# Nanobody changes at the surface of a carrier domain

## The target and its site

The target was a carrier domain-containing protein from the Terrabacteria group, and the sequence used may represent a single domain of it.

Target sequence: MTTINEDVFKIVAQVAKKKSEDLNLETRLAEDLMLKSMSKIELAALLENKFNITISNFEIRLPKNIKEIIELVQSKIK

Starting nanobody (VHH): DVQLVESGGGLVQAGGSLGLSCAASGTIGDVLLVGWYRQAPGKQREMVATSNSSGRTNYADSAKGRFTISRDNAKNTVYLQMNSLKPEDTAVYYCNYLIIVSDRYTVSYWGQGTQVTVSS

Structure prediction before any mutation:
Amino acid sequence: MTTINEDVFKIVAQVAKKKSEDLNLETRLAEDLMLKSMSKIELAALLENKFNITISNFEIRLPKNIKEIIELVQSKIK
Amino acid sequence: DVQLVESGGGLVQAGGSLGLSCAASGTIGDVLLVGWYRQAPGKQREMVATSNSSGRTNYADSAKGRFTISRDNAKNTVYLQMNSLKPEDTAVYYCNYLIIVSDRYTVSYWGQGTQVTVSS
């Protein structure tokens, strides 16, 4: 069984080319994972597909760490 | 365990106002997101308003300008002030707390719901 929490960790790990086990809620996208604009576009696309939601380019730039990605997804999912 | 208790629902005439509250009790970790959702008969649950840990709020288009989410962190209570109510606002309203429970996990808690009925 997977949760929003687990799915977000897997997707972020995939985009960042890290092991999911090495990430936590406070892991920062820019400072810790060095994600750039292109990687954030990929991140948004994977989240949109997984959760069947819409994330604008503006919205994906707001989260600074993994917990904020989880809150973004939670606010849009049914 | 966390228990959520919604209150403030009821019957109100169109154009009226109603205030909802949701008190959280029990052992509470850091709150990542709080929100109000509603479900009208025969429809899917929808987000009405949310407030994140930095205080940034988000509202559904149907609620903007009429509803206000607020919170009292000392009491672990979230509020929804509903003004200019319409019959279309009739629904069961649920509060939701998204809580951090460890460095990798969050848990979502839901209340039992409170009925809001807006008569024309």

The site had two parts. A target helix bearing K67, E71 and Q74 met binder residues L32 and L33 in CDR1, N52 in CDR2 and L98 in CDR3. A target loop from L23 to L25, together with nearby N5, F9 and S20, met binder residues I100, D103, R104 and T106 in CDR3. Numbering is sequential along each chain and follows no antibody scheme.

All structures and outcomes were computed, and none was confirmed by experiment. Each variant carried changes to the binder and was compared with the baseline, the best design up to that point.

## Contacts around the target loop and Q74

The R56K variant of CDR2 was combined with a CDR3 change as R56→K + D103→K, which was predicted to bind more strongly than the starting design. R56 had only grazed target L62, and K56 made no consistent contact. K103 gave up the packing of D103 against target N24 but kept the main-chain hydrogen bond to target L25. Elsewhere, binder N96 gained a hydrogen bond to target Q74, while N52 stopped packing on target E71. These shifts did not single out either change, and both entered the baseline.

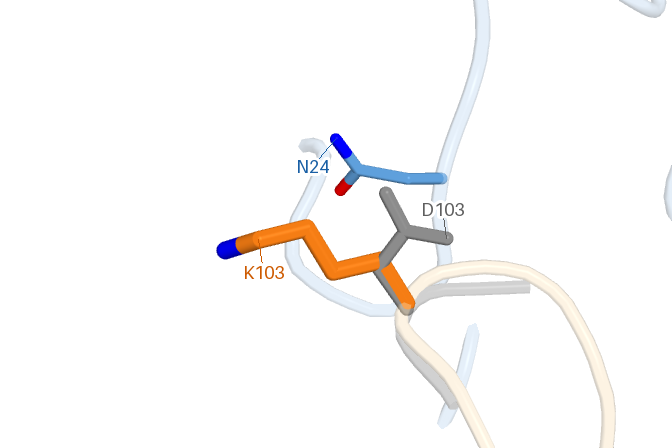
Binder change D103→K is shown beside target N24, with the old side chain in gray, the new one in orange and the target in blue. Dashes in these pictures mark polar contacts in a single prediction; the text counts only contacts that most of the models share.

I100→Y + S108→I appeared detrimental to predicted binding. In CDR3, Y100 still lay against target L25 and also reached target K67 and hydrogen-bonded to E26, while position 108 remained at the fringe of target Q74. Some packing was added elsewhere, but hydrogen bonds were lost from binder N96 to target Q74 and from the T106 backbone to target N5. The larger side chains may have displaced their neighbours, and neither was kept.

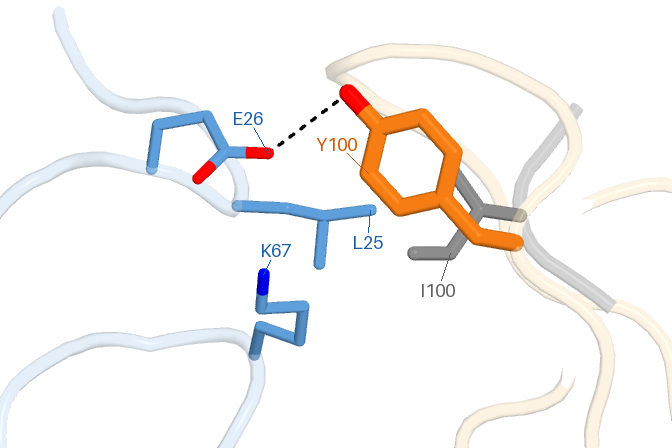
Binder change I100→Y is shown with target L25, E26 and K67.

S108→D was expected to make the nanobody a looser binder than the baseline. Aspartate, like serine, only brushed target Q74, and binder L33 and N52 even gained packing on target S75 and E71, respectively. The contacts therefore did not explain the decline, although a charge with no partner at the interface edge may have been unfavourable. S108 was retained.

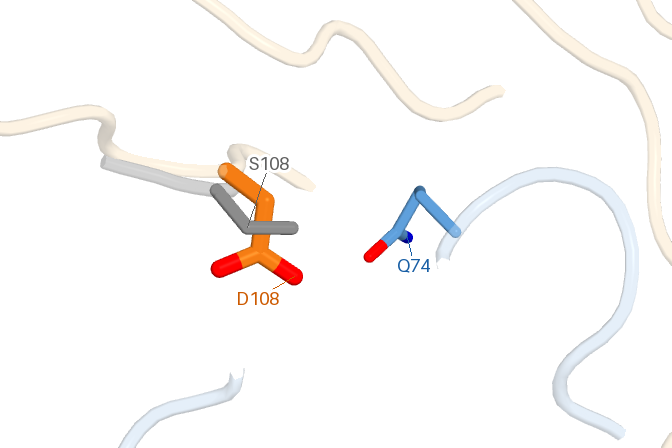
Binder change S108→D is shown with target Q74.

## The K67–E71 surface and the tip of CDR3

The L32→V + K103→P variant was predicted to bind far less strongly. It could not be placed reliably on the target, so its contacts were unknown. In the baseline, L32 rested on target K67 and E71, and the K103 backbone paired with that of target L25. Valine has a shorter reach than leucine, while proline constrains the main chain and lacks an amide hydrogen. Either change could have been responsible, and both were discarded.

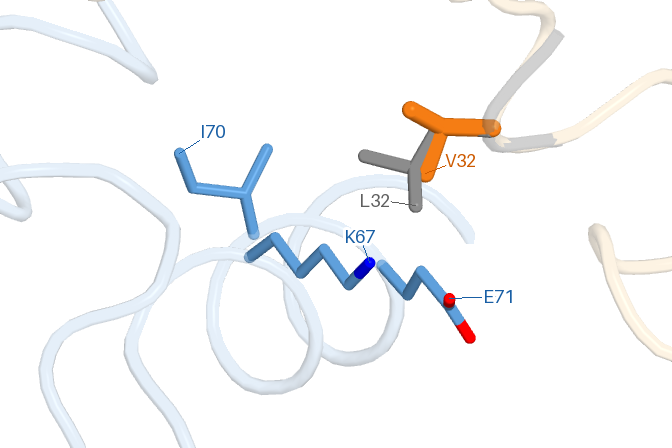
Binder change L32→V is overlaid on the earlier design's pose, with target K67, I70 and E71.

N52→Y + R104→E appeared highly detrimental to modelled binding and left no dependable arrangement of the complex. N52 had hydrogen-bonded to target E71. R104 had packed on target F9, E21 and N24, hydrogen-bonded to the backbone of target S20 and L23, and bonded through its own backbone to target N5. Glutamate cannot donate hydrogen bonds to backbone carbonyls as arginine does, and target E21 might repel it. This was a plausible cause, though inseparable here from the tyrosine, and the baseline stood.

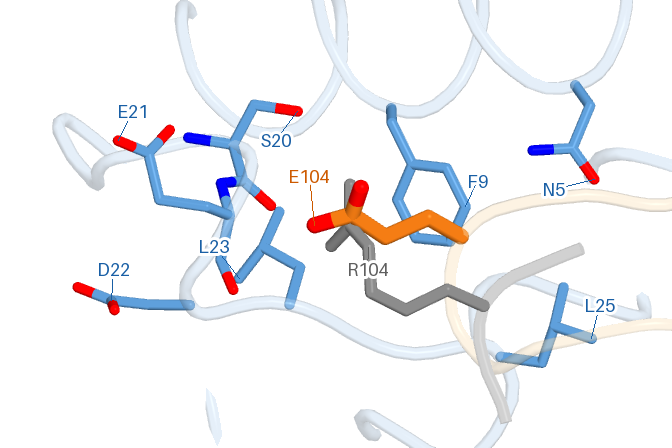
Binder change R104→E is overlaid on the earlier design's pose, with target N5, F9, S20, E21, D22, L23 and L25.

L32→N + K103→H was computed to loosen binding relative to the baseline. N32 stayed against target K67 but exchanged packing on E71 for a hydrogen bond. H103 preserved the main-chain bond to target L25 and added contact with N24, while binder L33 and M47 gained packing on the target helix. These additions may not have repaid the loss of leucine's nonpolar surface, although the histidine could also have contributed. Neither change was adopted.

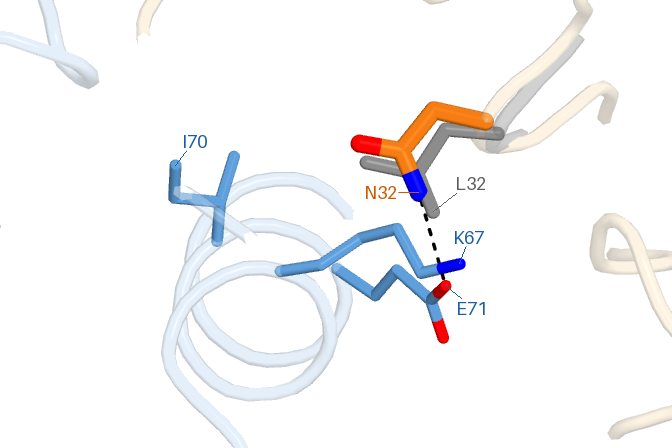
Binder change L32→N is shown with target K67, I70 and E71.

The S53→A + K103→S variant was predicted to bind about as strongly as the baseline. In CDR2, A53 lost a marginal contact with target E71, while binder L33 and N52 gained packing on that residue. S103 maintained the main-chain bond to target L25. Unless the two changes offset each other, this suggested that the lysine side chain was not essential at position 103. The baseline was unchanged.

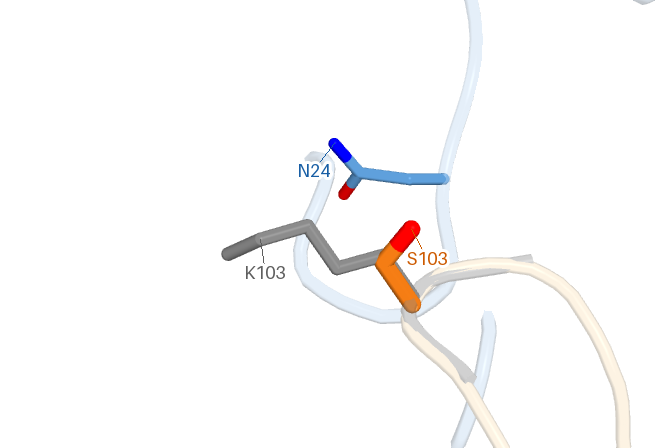
Binder change K103→S is shown with target N24.

## The rim near N5 and the E71–S75 surface

V31→I + Y105→D appeared beneficial to predicted binding. Position 31 in CDR1 had no persistent target contact before or after, and position 105 in CDR3 only skirted target N5 and L25 in both forms. Binder L33 and N52 gained packing on target E71, and the T106 backbone lost its bond to target N5. With so little direct contact, the benefit may have arisen through loop conformation or charge. Both changes joined the baseline.

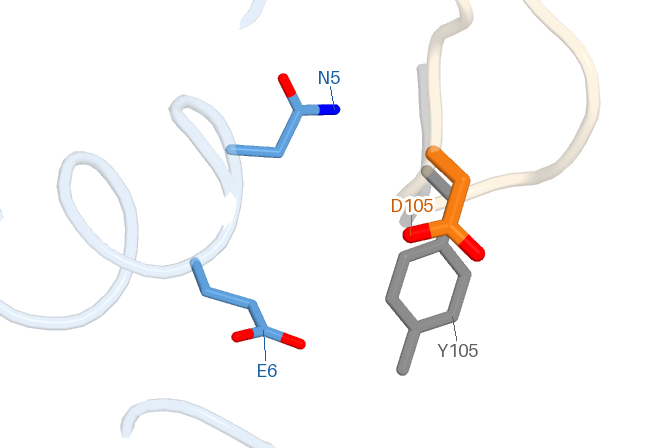
Binder change Y105→D is shown with target N5 and E6.

N52→F was expected to make the nanobody a tighter binder. Asparagine had hydrogen-bonded to and packed on target E71, whereas the phenyl ring lay across both E71 and S75. Binder L33 and S53 each gained a backbone hydrogen bond to target E71, and L33 also reached S75. In exchange, binder Y37 left target S75 and N96 lost its bond to target Q74. The ring seemed to cover more of the helix while letting the binder's main chain satisfy the glutamate. F52 was carried forward.

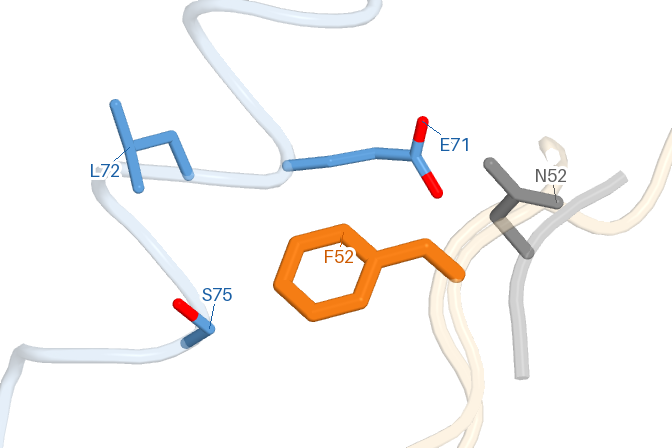
Binder change N52→F is shown with target E71, L72 and S75.

The S53→Y variant was modelled as binding about as strongly as the new baseline. Tyrosine lost the serine's side-chain hydrogen bond to target E71, kept the backbone one, and added packing on target K67. The exchange was apparently even, consistent with the earlier tolerance of alanine here. S53 stayed in place.

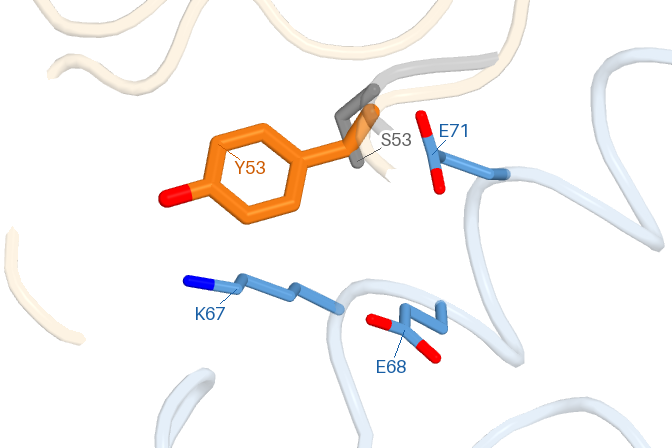
Binder change S53→Y is shown with target K67, E68 and E71.

S102→R + D105→L appeared severely detrimental to computed binding, and no trustworthy pose emerged. Both original CDR3 residues had been peripheral, with S102 just reaching target L25 and D105 just reaching target N5 and L25. Such slight contacts did not account for so large a loss. Altered loop shape or charge was a possible cause, and the pair was dropped.

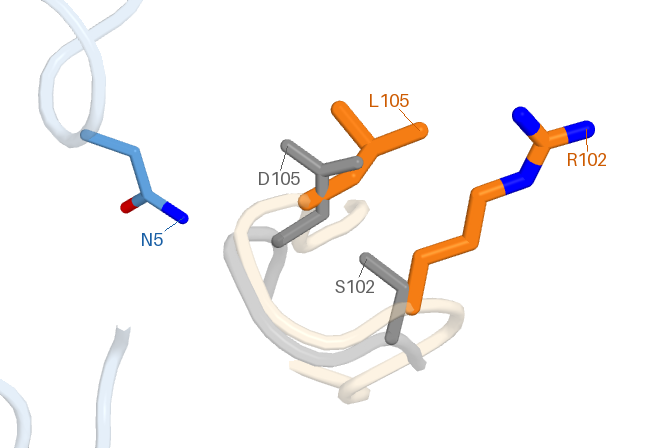
Binder changes S102→R + D105→L are shown with target N5.

F52→N + K103→D, which restored two starting residues, was predicted to give a much looser binder. N52 scarcely reached target E71, the backbone bonds from binder L33 and S53 to E71 disappeared, and L33 left target S75. D103 kept the main-chain bond to target L25 and regained packing on N24, and the earlier contacts of binder Y37 and N96 returned. The reversal at the helix supported a role for the phenyl ring, although D103 may have shared in the loss. F52 and K103 were retained.

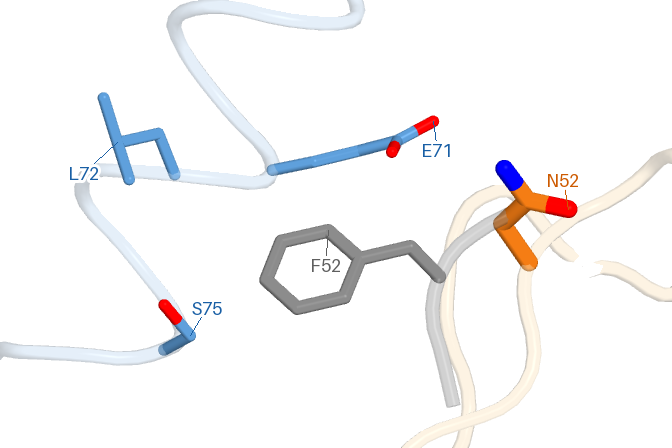
Binder change F52→N is shown with target E71, L72 and S75.

## The K67 edge and the N5–L25 patch

The L32→W + K103→Q variant was expected to bind far less strongly. Its position on the target was uncertain, so the fate of the packing on target K67 and E71 and of the main-chain bond to target L25 could not be read. That bond had survived several side chains at position 103, which made the bulky tryptophan the more likely cause, though it was not tested alone. Neither change was kept.

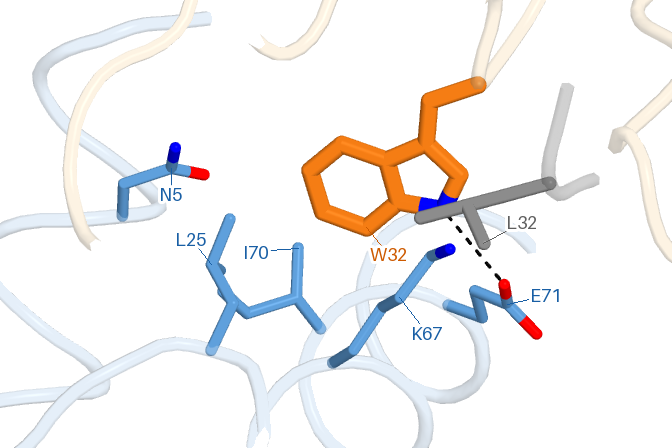
Binder change L32→W is shown with target N5, L25, K67, I70 and E71.

T106→D appeared strongly detrimental to predicted binding and yielded no reliable complex. This CDR3 threonine had hydrogen-bonded to target N5 while packing on target L25, a dual role suited to its hydroxyl and methyl groups. Aspartate offers neither group and would probably have put a charge against the nonpolar leucine. T106 remained in the baseline.

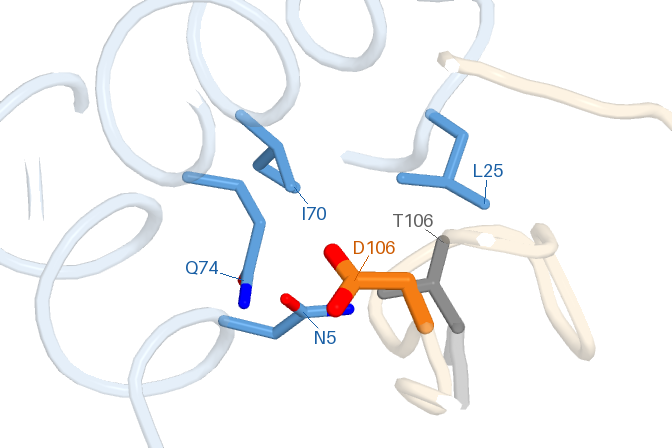
Binder change T106→D is overlaid on the earlier design's pose, with target N5, L25, I70 and Q74.

F52→K + T106→H was computed to make binding much looser, again without a well-defined pose. Lysine removed the ring that had covered target E71 and S75, and any attraction to the glutamate was evidently insufficient to rescue the variant. Histidine placed a larger group where threonine had fitted against target N5 and L25. Both parts of the site were affected at once, so the loss could not be apportioned, and both changes were discarded.

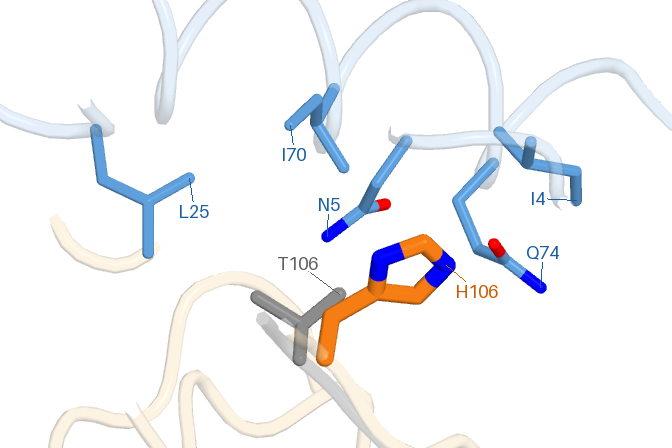
Binder change T106→H is overlaid on the earlier design's pose, with target I4, N5, L25, I70 and Q74.

The D105→Y variant was predicted to bind less strongly. The restored tyrosine made the same glancing contacts with target N5 and L25, plus another with E6, so the contacts offered no clear reason. This single reversion did show that aspartate was preferred to tyrosine here, suggesting that it had contributed to the earlier gain alongside I31. D105 was kept.

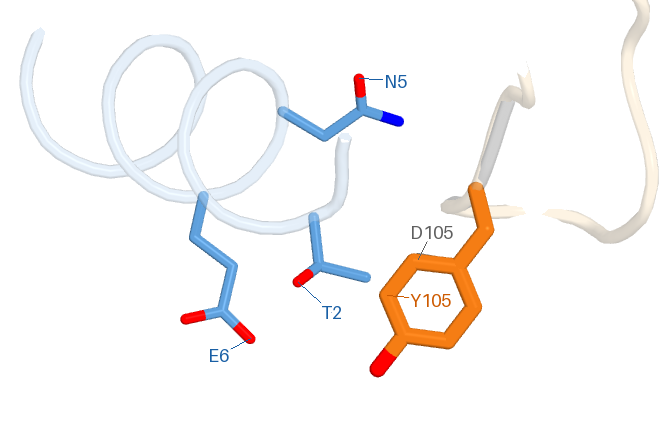
Binder change D105→Y is shown with target T2, N5 and E6.

## Packing along the target helix and beside F9

F52→Y + L98→W appeared highly detrimental to modelled binding. Y52 still covered target E71 and S75, but W98 only grazed target Q74, whereas L98 had packed on both E71 and Q74. Binder L33 lost its backbone bond to target E71 and its packing on E71 and S75, while K103 gained contact with target N24. The tryptophan may have crowded L33 away from the helix, although a cost from the tyrosine hydroxyl could not be excluded. The baseline stood.

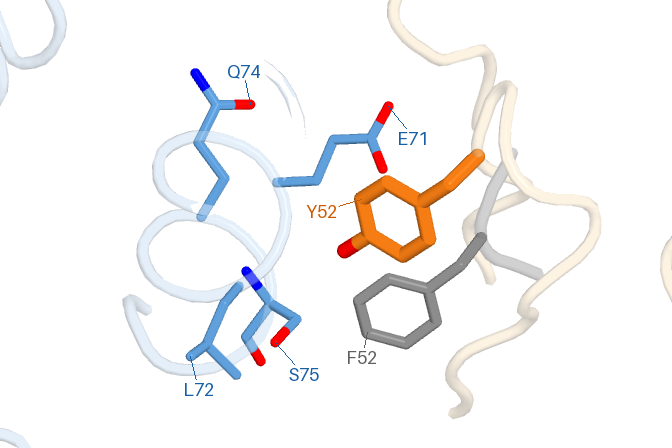
Binder change F52→Y is shown with target E71, L72, Q74 and S75.

L32→M + R104→T was expected to give a looser binder than the baseline. M32 reproduced the packing of leucine on target K67 and E71. T104 retained the backbone bond to target N5 and packing on F9 and N24, but lost the hydrogen bonds to the backbone of target S20 and L23. Threonine's short reach was thus the likelier explanation, though the changes were not separated. Neither was adopted.

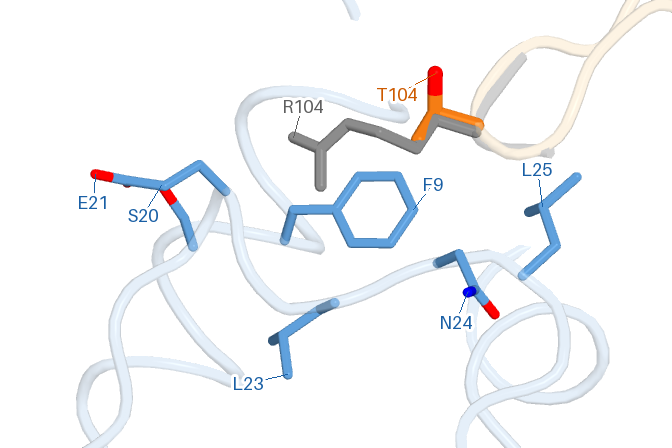
Binder change R104→T is shown with target F9, S20, E21, L23, N24 and L25.

The L32→F variant was predicted to bind far less strongly. F32 added target I70 to the existing contacts with K67 and E71, and binder S53, S54 and N58 formed new hydrogen bonds along the target helix. However, binder L33 lost its backbone bond to target E71 and its packing on E71 and S75. The larger ring seemed to shift CDR1 out of a favourable position, at a cost the new contacts did not cover. L32 was retained.

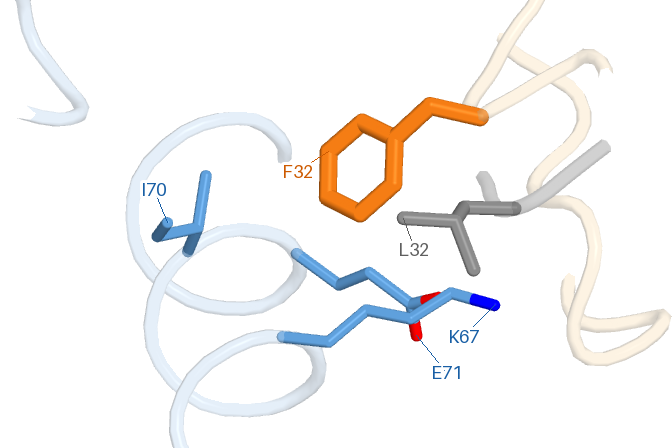
Binder change L32→F is shown with target K67, I70 and E71.

## The whole interface

The best design combined V31→I + N52→F + R56→K + D103→K + Y105→D. It was predicted to bind far more strongly than the starting nanobody, and its interface was modelled with confidence. In this complex, binder K56 also packed on target L62, although the individual contributions of I31, K56 and K103 remained unresolved.

Final sequence: DVQLVESGGGLVQAGGSLGLSCAASGTIGDILLVGWYRQAPGKQREMVATSFSSGKTNYADSAKGRFTISRDNAKNTVYLQMNSLKPEDTAVYYCNYLIIVSKRDTVSYWGQGTQVTVSS

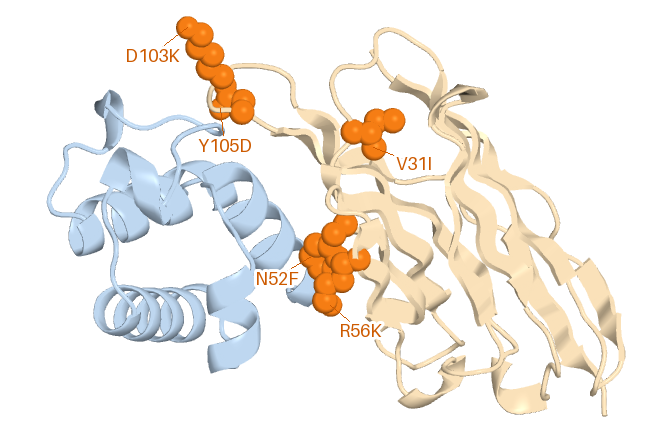
The whole final complex is shown with the target in pale blue, the binder in pale orange and the side chains that differ from the start as orange spheres.

At the target helix, the predictions favoured nonpolar packing around K67, E71, Q74 and S75, supplied by binder leucines at 32, 33 and 98 and phenylalanine at 52. Target E71 took hydrogen bonds from the backbone of binder L33 and S53, and the side chain at 53 tolerated substitution. At the target loop, they favoured a long hydrogen-bond donor, arginine, at binder position 104 to reach the backbone of target S20 and L23, and a small, partly nonpolar threonine at 106 against target N5 and L25. Target L25 was also held by packing from binder I100 and by the main chain at 103, where lysine and serine both appeared acceptable. Aspartate was preferred at binder position 105 despite making little contact.

The predictions disfavoured phenylalanine at binder position 32 and aspartate at 106 or 108. Paired changes argued less directly against other replacements of L32, tryptophan at 98, proline at 103 and shorter or acidic residues at 104. Additional contacts alone did not ensure stronger predicted binding, and every variant seen to lose the backbone bond from binder L33 to target E71 fared far worse.